The target is Topoisomerase I damage affected protein 2, from *Komagataella*.

Target sequence: MKIEETKQINIESLPLEKDLLVEKIKSAVEDPELELGPELVKKLISEILGELTSKSSLHKFFVNVVRIQGVEGDNLNICNTSGGHWDQHKDGLLNFKVEVEGGILMVSIVWLRSQ

Starting binder sequence: SLEAEAEGDGSVEIDDDGRVRIEPESDDPLEVTVRDKDLEIESPVVVPAGVRAELDLDDLRVEIEAS

Structure prediction before any mutation:
Amino acid sequence: MKIEETKQINIESLPLEKDLLVEKIKSAVEDPELELGPELVKKLISEILGELTSKSSLHKFFVNVVRIQGVEGDNLNICNTSGGHWDQHKDGLLNFKVEVEGGILMVSIVWLRSQ
Amino acid sequence: SLEAEAEGDGSVEIDDDGRVRIEPESDDPLEVTVRDKDLEIESPVVVPAGVRAELDLDDLRVEIEAS
């Protein structure tokens, strides 16, 4: 398993330590009871959202996981881009590329300060 | 061959270019699963209330707008 940070914008405004998110990703992917599949991804999203919302009630959180299975990353044109209309001082983005046995997970997290 | 399933109140639209537009219509987040069977891609997304998202799975691009 390999986890790469592919993009970050305004990371200092993230309401928790980035390493907590990395640990949540590792925990979900290394769970011996879950195979790479829809259930693993649902657990991952739930744990990321749970951690984020436990640290801040002043943010809205967007979480997306793209699961690519049965294909090497070299065979796909993968682009981690994001755009939007957000506050450049309060809002931010963090993208991960997670290489696992059997596939790739692309994790995107956006935090938007509502106040 | 894009498909989208939503859990919750909101709109999900797929255009001819393969872009998926997602907008929650309640105070609750909208959970959407977007699939591209040709690329064997499945992309669950949670979009919070008051946010509009557009996904392009061919480029793995996400555009987000808070209202």

Every structure and binding outcome described here was computed, and none was measured in an experiment.

## Mutant 1: positions 53 and 62

Changing alanine 53 to phenylalanine and valine 62 to serine likely gave a poorer binder than the parent, here the starting design. The binder's Ala53 and Val62, on separate strands, had both packed against the target's Phe62. The mutant could not be placed reliably on the target, so its contacts are unknown. A new ring may have crowded the site, or serine may have removed a useful nonpolar surface, but the two changes were not tested apart. Neither was kept.

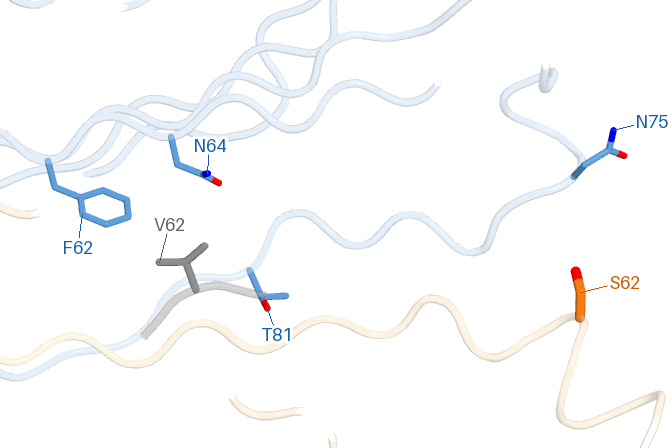
Valine 62 to serine, laid onto the parent's pose near the target's Phe62, Asn64 and Thr81, with the old side chain gray, the new one orange and target residues blue. Each close-up shows one of several predicted models, with close polar atoms joined by dashes; a bond that most other predictions lack is treated as absent in the text.

## Mutant 2: position 43

Taken alone, serine 43 to asparagine may well have made the binder hold the target less tightly than the parent did. Ser43 lay in a binder strand paired with the target's sheet, where it hydrogen-bonded to the target's Asn64 and rested against Val66. No trustworthy bound arrangement emerged with asparagine. It is also polar, but its larger amide may not have fitted where a short hydroxyl did. Serine stayed.

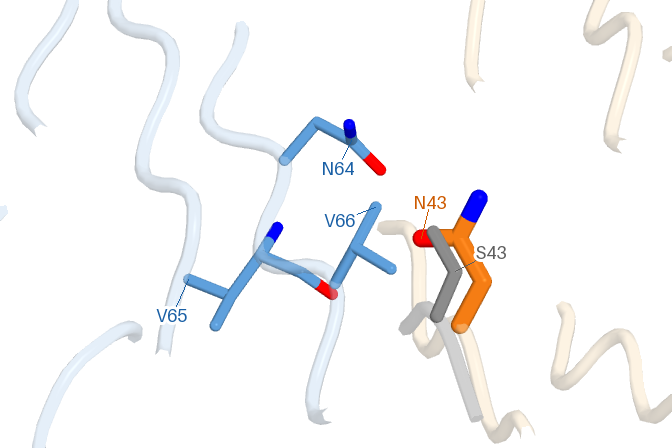
Serine 43 to asparagine, beside the target's Asn64, Val65 and Val66.

## Mutant 3: positions 59 and 66

With aspartate 59 changed to asparagine and alanine 66 to arginine, the predicted complex strengthened greatly. Ala66, near the binder's C-terminus, had only grazed the target's His85 and Leu112. Arg66 formed a salt bridge with the target's Asp91, packed against Leu112 and hydrogen-bonded to the backbone of Arg113. Arginine suits such a site because its long stem can lie on a nonpolar surface while its charged tip reaches polar partners.

In a binder loop, Asp59 had brushed the target's Ile78 and Cys79, and Asn59 made no lasting contact. The contacts point toward the arginine, but the gain can only be assigned to the pair. Both changes entered the new parent.

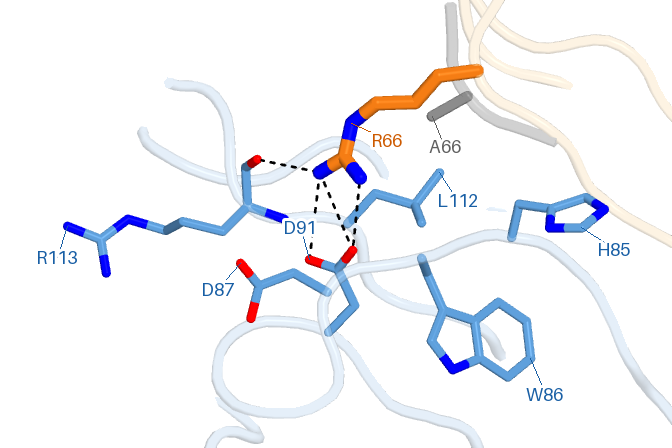
Alanine 66 to arginine, among the target's His85, Asp91, Leu112 and Arg113.

## Mutant 4: position 64

According to the model, isoleucine 64 to valine likely enhanced binding. Ile64, in the binder's last strand, had packed against the target's Phe62, Trp86 and Val110 and made a backbone hydrogen bond with Gly83. Valine retained the packing on Phe62 and Val110 but gave up the other contacts.

Nearby, the binder's Arg66 gained a hydrogen bond to the backbone of the target's His85, while the binder's Leu60 came away from the target's Ile78. Valine is branched and nonpolar like isoleucine but a carbon smaller, so it may have let the end of the strand settle more comfortably. This mutant became the parent.

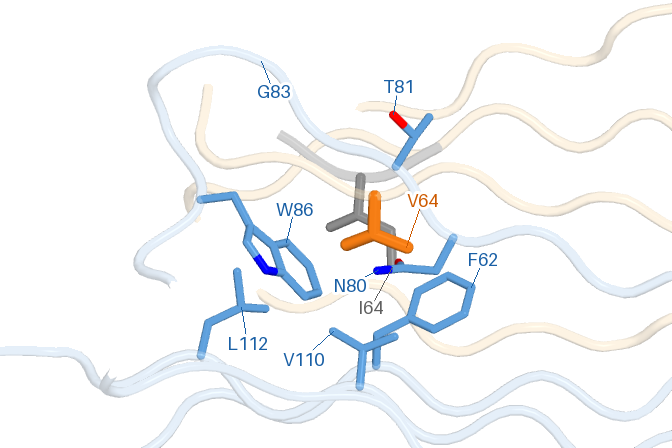
Isoleucine 64 to valine, with the target's Phe62, Gly83, Trp86 and Val110.

## Mutant 5: position 45

Predicted binding after valine 45 to alanine was tentatively improved. Both side chains packed against the target's Phe62 and Asn64, so a methyl group was enough to reach them. Elsewhere, the binder's Ser43 gained a hydrogen bond to the backbone of the target's Val65, and the binder's Glu65 came to rest on the target's Gly84. Less bulk may have allowed a closer fit in this setting, though the contacts at position 45 do not themselves explain the gain. Ala45 was carried forward.

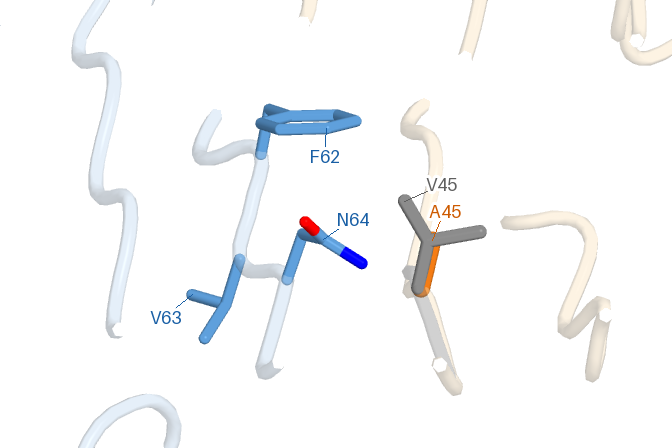
Valine 45 to alanine, against the target's Phe62, Val63 and Asn64.

## Mutant 6: positions 40 and 61

Glutamate 40 to threonine with arginine 61 to glutamine gave a binder likely on par with the parent. At the start of its strand, Thr40 preserved the backbone hydrogen bond that Glu40 had made with the target's Gln69. Gln61, in the last strand, skimmed the target's Asn80 just as Arg61 had. Neither original side chain had formed a salt bridge with the target, which probably explains why their charges were dispensable. The parent was retained.

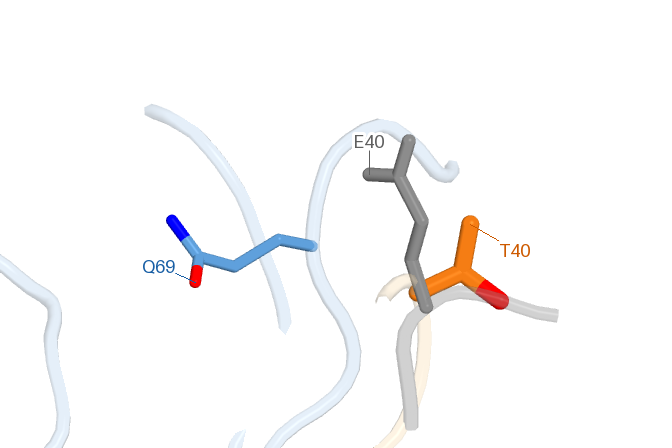
Glutamate 40 to threonine, next to the target's Gln69.

## Mutant 7: positions 40 and 61

The mutant combining glutamate 40 to asparagine and arginine 61 to leucine may well have bound as tightly as the parent. Asn40 kept the backbone pairing with the target's Gln69, and its side chain also packed on that residue and hydrogen-bonded to its backbone. Leu61 traded arginine's glancing contact with the target's Asn80 for packing on Cys79. The added contacts brought no predicted benefit, perhaps because they were peripheral, and the changes were dropped.

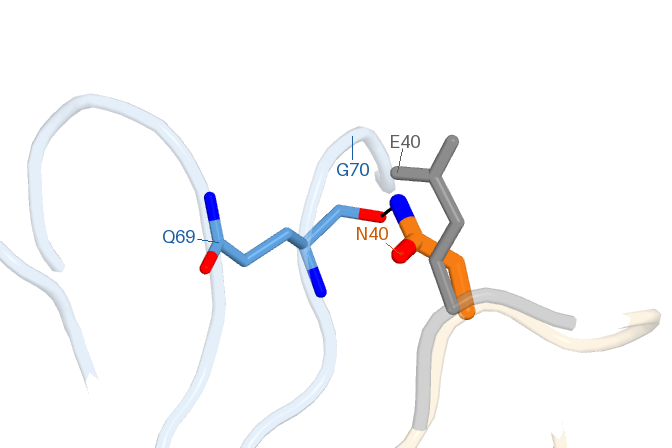
Glutamate 40 to asparagine, near the target's Gln69 and Gly70.

## Mutant 8: position 40

After glutamate 40 to glycine, the modelled complex held about as well as before. The backbone hydrogen bond to the target's Gln69 disappeared, leaving Gly40 only loosely against Arg67, Ile68 and Gln69. The binder's Leu60 picked up packing on the target's Leu76. Glycine's flexibility may have let the strand end fray, and the result suggests that this end contributed little. The parent kept Glu40.

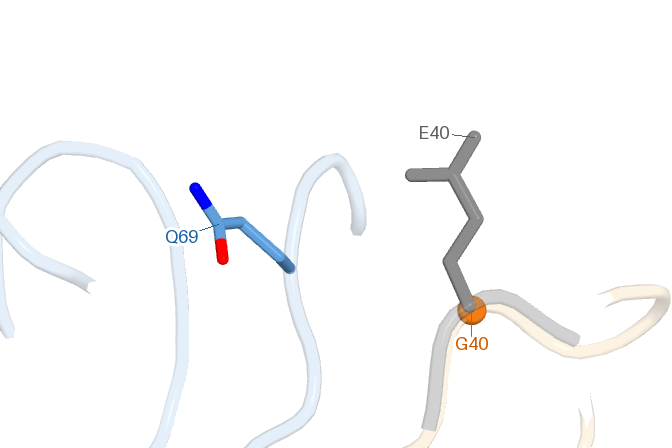
Glutamate 40 to glycine, beside the target's Gln69.

## Mutant 9: position 54

The model indicated that glutamate 54 to valine likely had no effect on binding. Neither residue, on the binder strand that also carries Ala53, made sustained contact with the target. Valine generally suits strands, but here it had no target surface to cover. The change was not adopted.

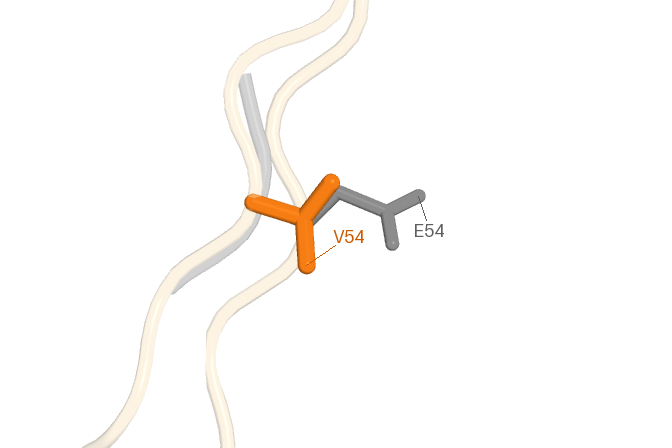
Glutamate 54 to valine, with no target residue close enough to be drawn.

## Mutant 10: positions 44 and 45

Following proline 44 to aspartate and alanine 45 to valine, binding was provisionally predicted to be unchanged. Asp44 preserved proline's backbone hydrogen bonds to the target's Asn64 and Val65. It still packed on Val41 in the target's helix but lost Ile45. The binder's Val45 touched the target's Phe62 and Asn64, as alanine had.

The binder's Ser43 lost its bond to the target's Val65 backbone, and both Ser43 and the binder's Leu57 left the target's Val66. Restoring valine might have been expected to undo the gain of mutant 5. Either aspartate compensated or the preference for alanine depends on context, and the contacts do not say which. The parent stood.

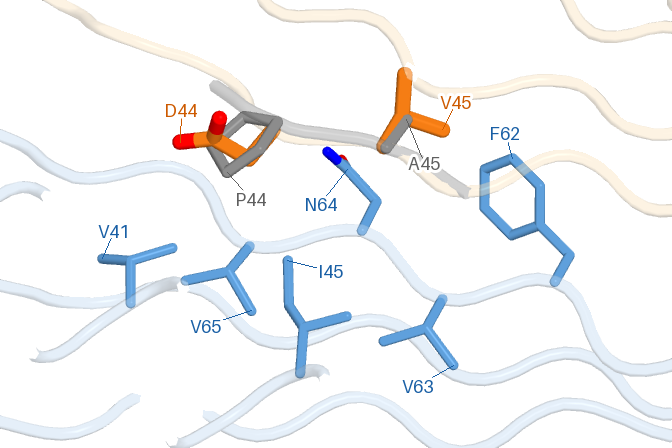
Proline 44 to aspartate and alanine 45 to valine, with the target's Val41, Ile45, Phe62, Asn64 and Val65.

## Mutant 11: positions 55 and 65

Leucine 55 to phenylalanine with glutamate 65 to threonine likely left the binder level with the parent. Leu55 had been only just within reach of the target's Phe62 and Asn64, whereas the larger Phe55 packed on Asn64. Thr65 stayed against the target's Gly84 but lost glutamate's hydrogen bond to His85.

The binder's Arg66 gained backbone pairing with the target's Gly84 and packing on His85. Against that, the binder's Ser43, Ala53 and Leu57 lost contacts with the target's Val65, Phe62 and Val66, respectively. Gains and losses may have balanced, and neither change was kept.

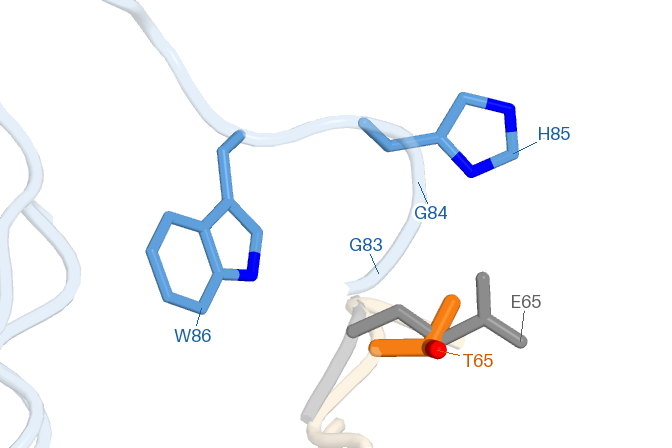
Glutamate 65 to threonine, alongside the target's Gly83, Gly84, His85 and Trp86.

## Mutant 12: position 48

On its own, proline 48 to serine may well have left the binder far more weakly bound than the parent. In the loop following the binder's paired strand, Pro48 had packed against the target's Lys60, Phe61 and Phe62. Serine lost Phe62, although it added hydrogen bonds to the Phe61 backbone.

Some packing appeared elsewhere, but the binder's last strand loosened. Its Val62 and Val64 lost backbone bonds to the target's Ser82 and Trp86, respectively, and its Glu65 left the target's Gly84. Proline's rigid, nonpolar ring probably both covered the aromatic surface and held the loop in shape, which new hydrogen bonds could not replace. Pro48 stayed.

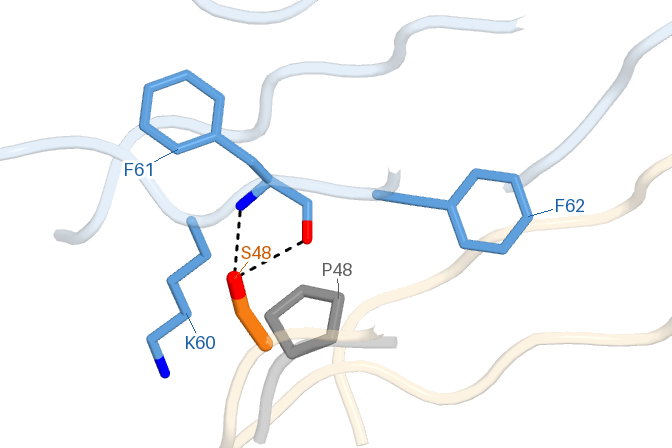
Proline 48 to serine, against the target's Lys60, Phe61 and Phe62.

## Mutant 13: position 57

With leucine 57 changed to proline, the complex was predicted to remain about as stable. Leu57 had reached from a binder loop to pack on the target's Val66, which the shorter proline only grazed. The binder's Leu60 shifted from the target's Ile68 onto Val66, plausibly covering the vacated surface. The change was not carried forward.

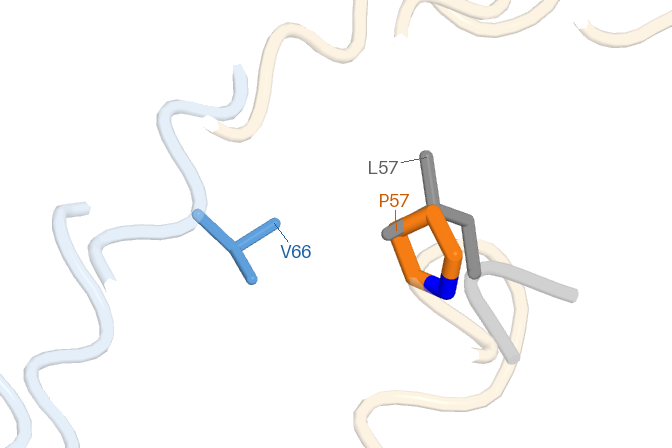
Leucine 57 to proline, near the target's Val66.

## Mutant 14: positions 42 and 48

By the model's account, glutamate 42 to alanine with proline 48 to leucine likely diminished binding severely. The binder's Glu42 had made both a backbone hydrogen bond and a salt bridge with the target's Arg67, while Pro48 had covered the target's Lys60, Phe61 and Phe62. The mutant had no dependable predicted placement. Alanine cannot form the salt bridge, and leucine, though nonpolar, lacks proline's backbone constraint. Mutant 12 makes the loss of proline a plausible cause, but the cost of losing Glu42 was never isolated. Both changes were discarded.

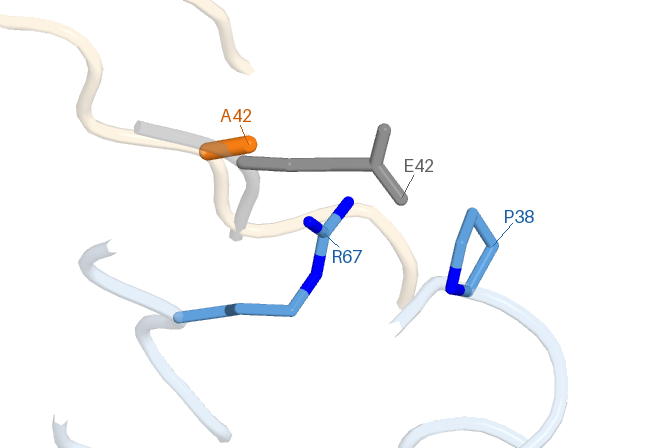
Glutamate 42 to alanine, near the target's Pro38 and Arg67.

## Mutant 15: position 44

Modelled binding after proline 44 to histidine was, tentatively, unchanged. His44 kept the backbone bonds to the target's Asn64 and Val65 and the packing on Val41 and Ile45, and it also reached Lys42 in the same helix. The binder's Glu42 gained packing on the target's Arg67, while the binder's Ser43 and Leu57 lost the same contacts as in mutant 10. With both aspartate and histidine tolerated, position 44 seemed to work mainly through its backbone. The parent kept proline.

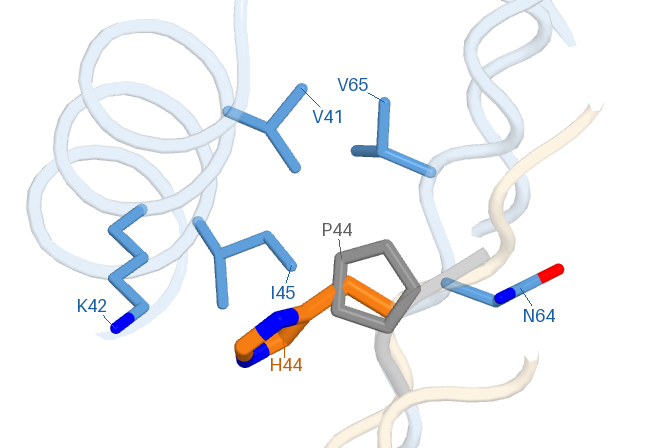
Proline 44 to histidine, with the target's Val41, Lys42, Ile45, Asn64 and Val65.

## Mutant 16: position 43

Serine 43 to isoleucine likely produced a much poorer binder than the parent. Ser43 had hydrogen-bonded to the target's Asn64 and the Val65 backbone while packing on Val66. With isoleucine, the model could not settle on a credible complex. Isoleucine is bulky and has no hydroxyl. Since polar asparagine had also fared poorly, limited space is the simplest inference, especially as other mutants lost the Val65 bond without predicted harm. Serine was retained.

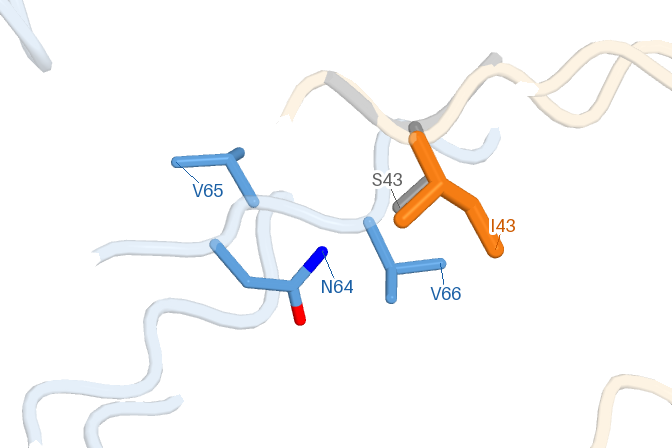
Serine 43 to isoleucine, beside the target's Asn64, Val65 and Val66.

## Mutant 17: position 65

By itself, glutamate 65 to isoleucine may well have left binding as tight as the parent's. Like threonine earlier, Ile65 packed on the target's Gly84 without glutamate's hydrogen bond to His85. The binder's Arg66 gained packing on His85, and its Ala45 lost contact with the target's Phe62. Charged, polar and nonpolar residues had now all served at position 65, suggesting that the hydrogen bond was optional. The change was not kept.

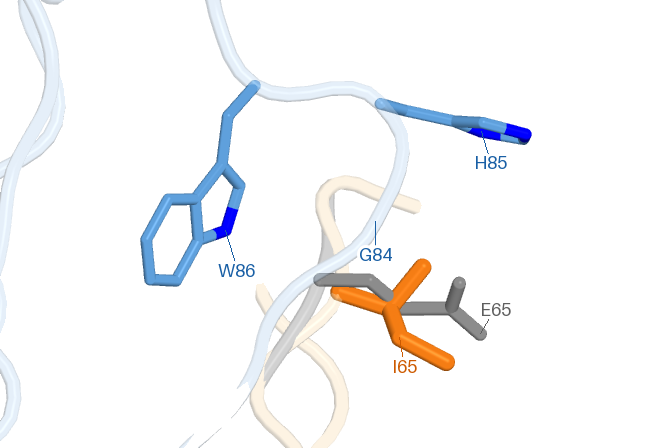
Glutamate 65 to isoleucine, next to the target's Gly84, His85 and Trp86.

## The best design

Mutant 5 was the best design overall. It carried valine 45 to alanine, aspartate 59 to asparagine, isoleucine 64 to valine and alanine 66 to arginine. It was predicted to bind far better than the starting design, and its interface was modelled with confidence.

Final binder sequence: SLEAEAEGDGSVEIDDDGRVRIEPESDDPLEVTVRDKDLEIESPAVVPAGVRAELDLDNLRVEVERS

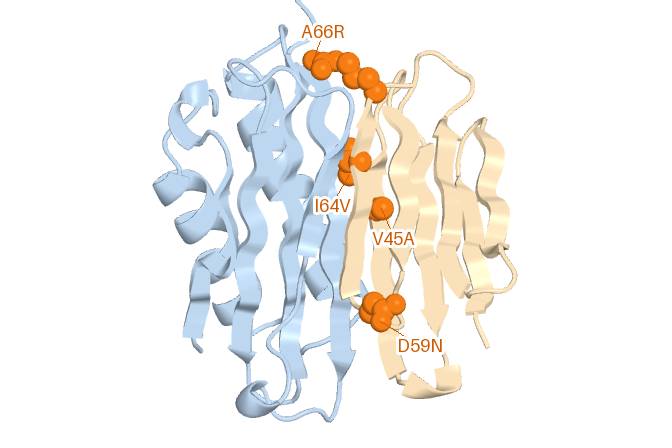
The whole final complex, with the target pale blue, the binder pale orange and the side chains that differ from the start shown as orange spheres.

## What the target wants

The predictions favored a binder that pairs a strand with each of two target segments. Binder residues 40 to 46 ran along the target's Gln69 to Val63, and binder residues 60 to 64 ran along its Asn80 to Gly84. The target's Phe62 was the main packing partner, contacted by the binder's Ala45, Val47, Pro48, Ala53, Val62 and Val64. Compact nonpolar side chains suited this patch, with valine preferred to isoleucine at 64 and, less consistently, alanine to valine at 45.

The clearest predicted needs on the binder were a small serine at 43 and a rigid proline at 48. Arg66, reaching the target's Asp91, Leu112 and Arg113, is also worth preserving, although its large gain came together with Asn59. So is Glu42 opposite the target's Arg67, though it was never tested alone. Binder positions 40, 44, 54, 55, 57, 61 and 65 accepted the substitutions tried, with no predicted benefit even where contacts were added.

The predictions argued against enlarging binder position 43, replacing Pro48, or combining an aromatic ring at 53 with serine at 62.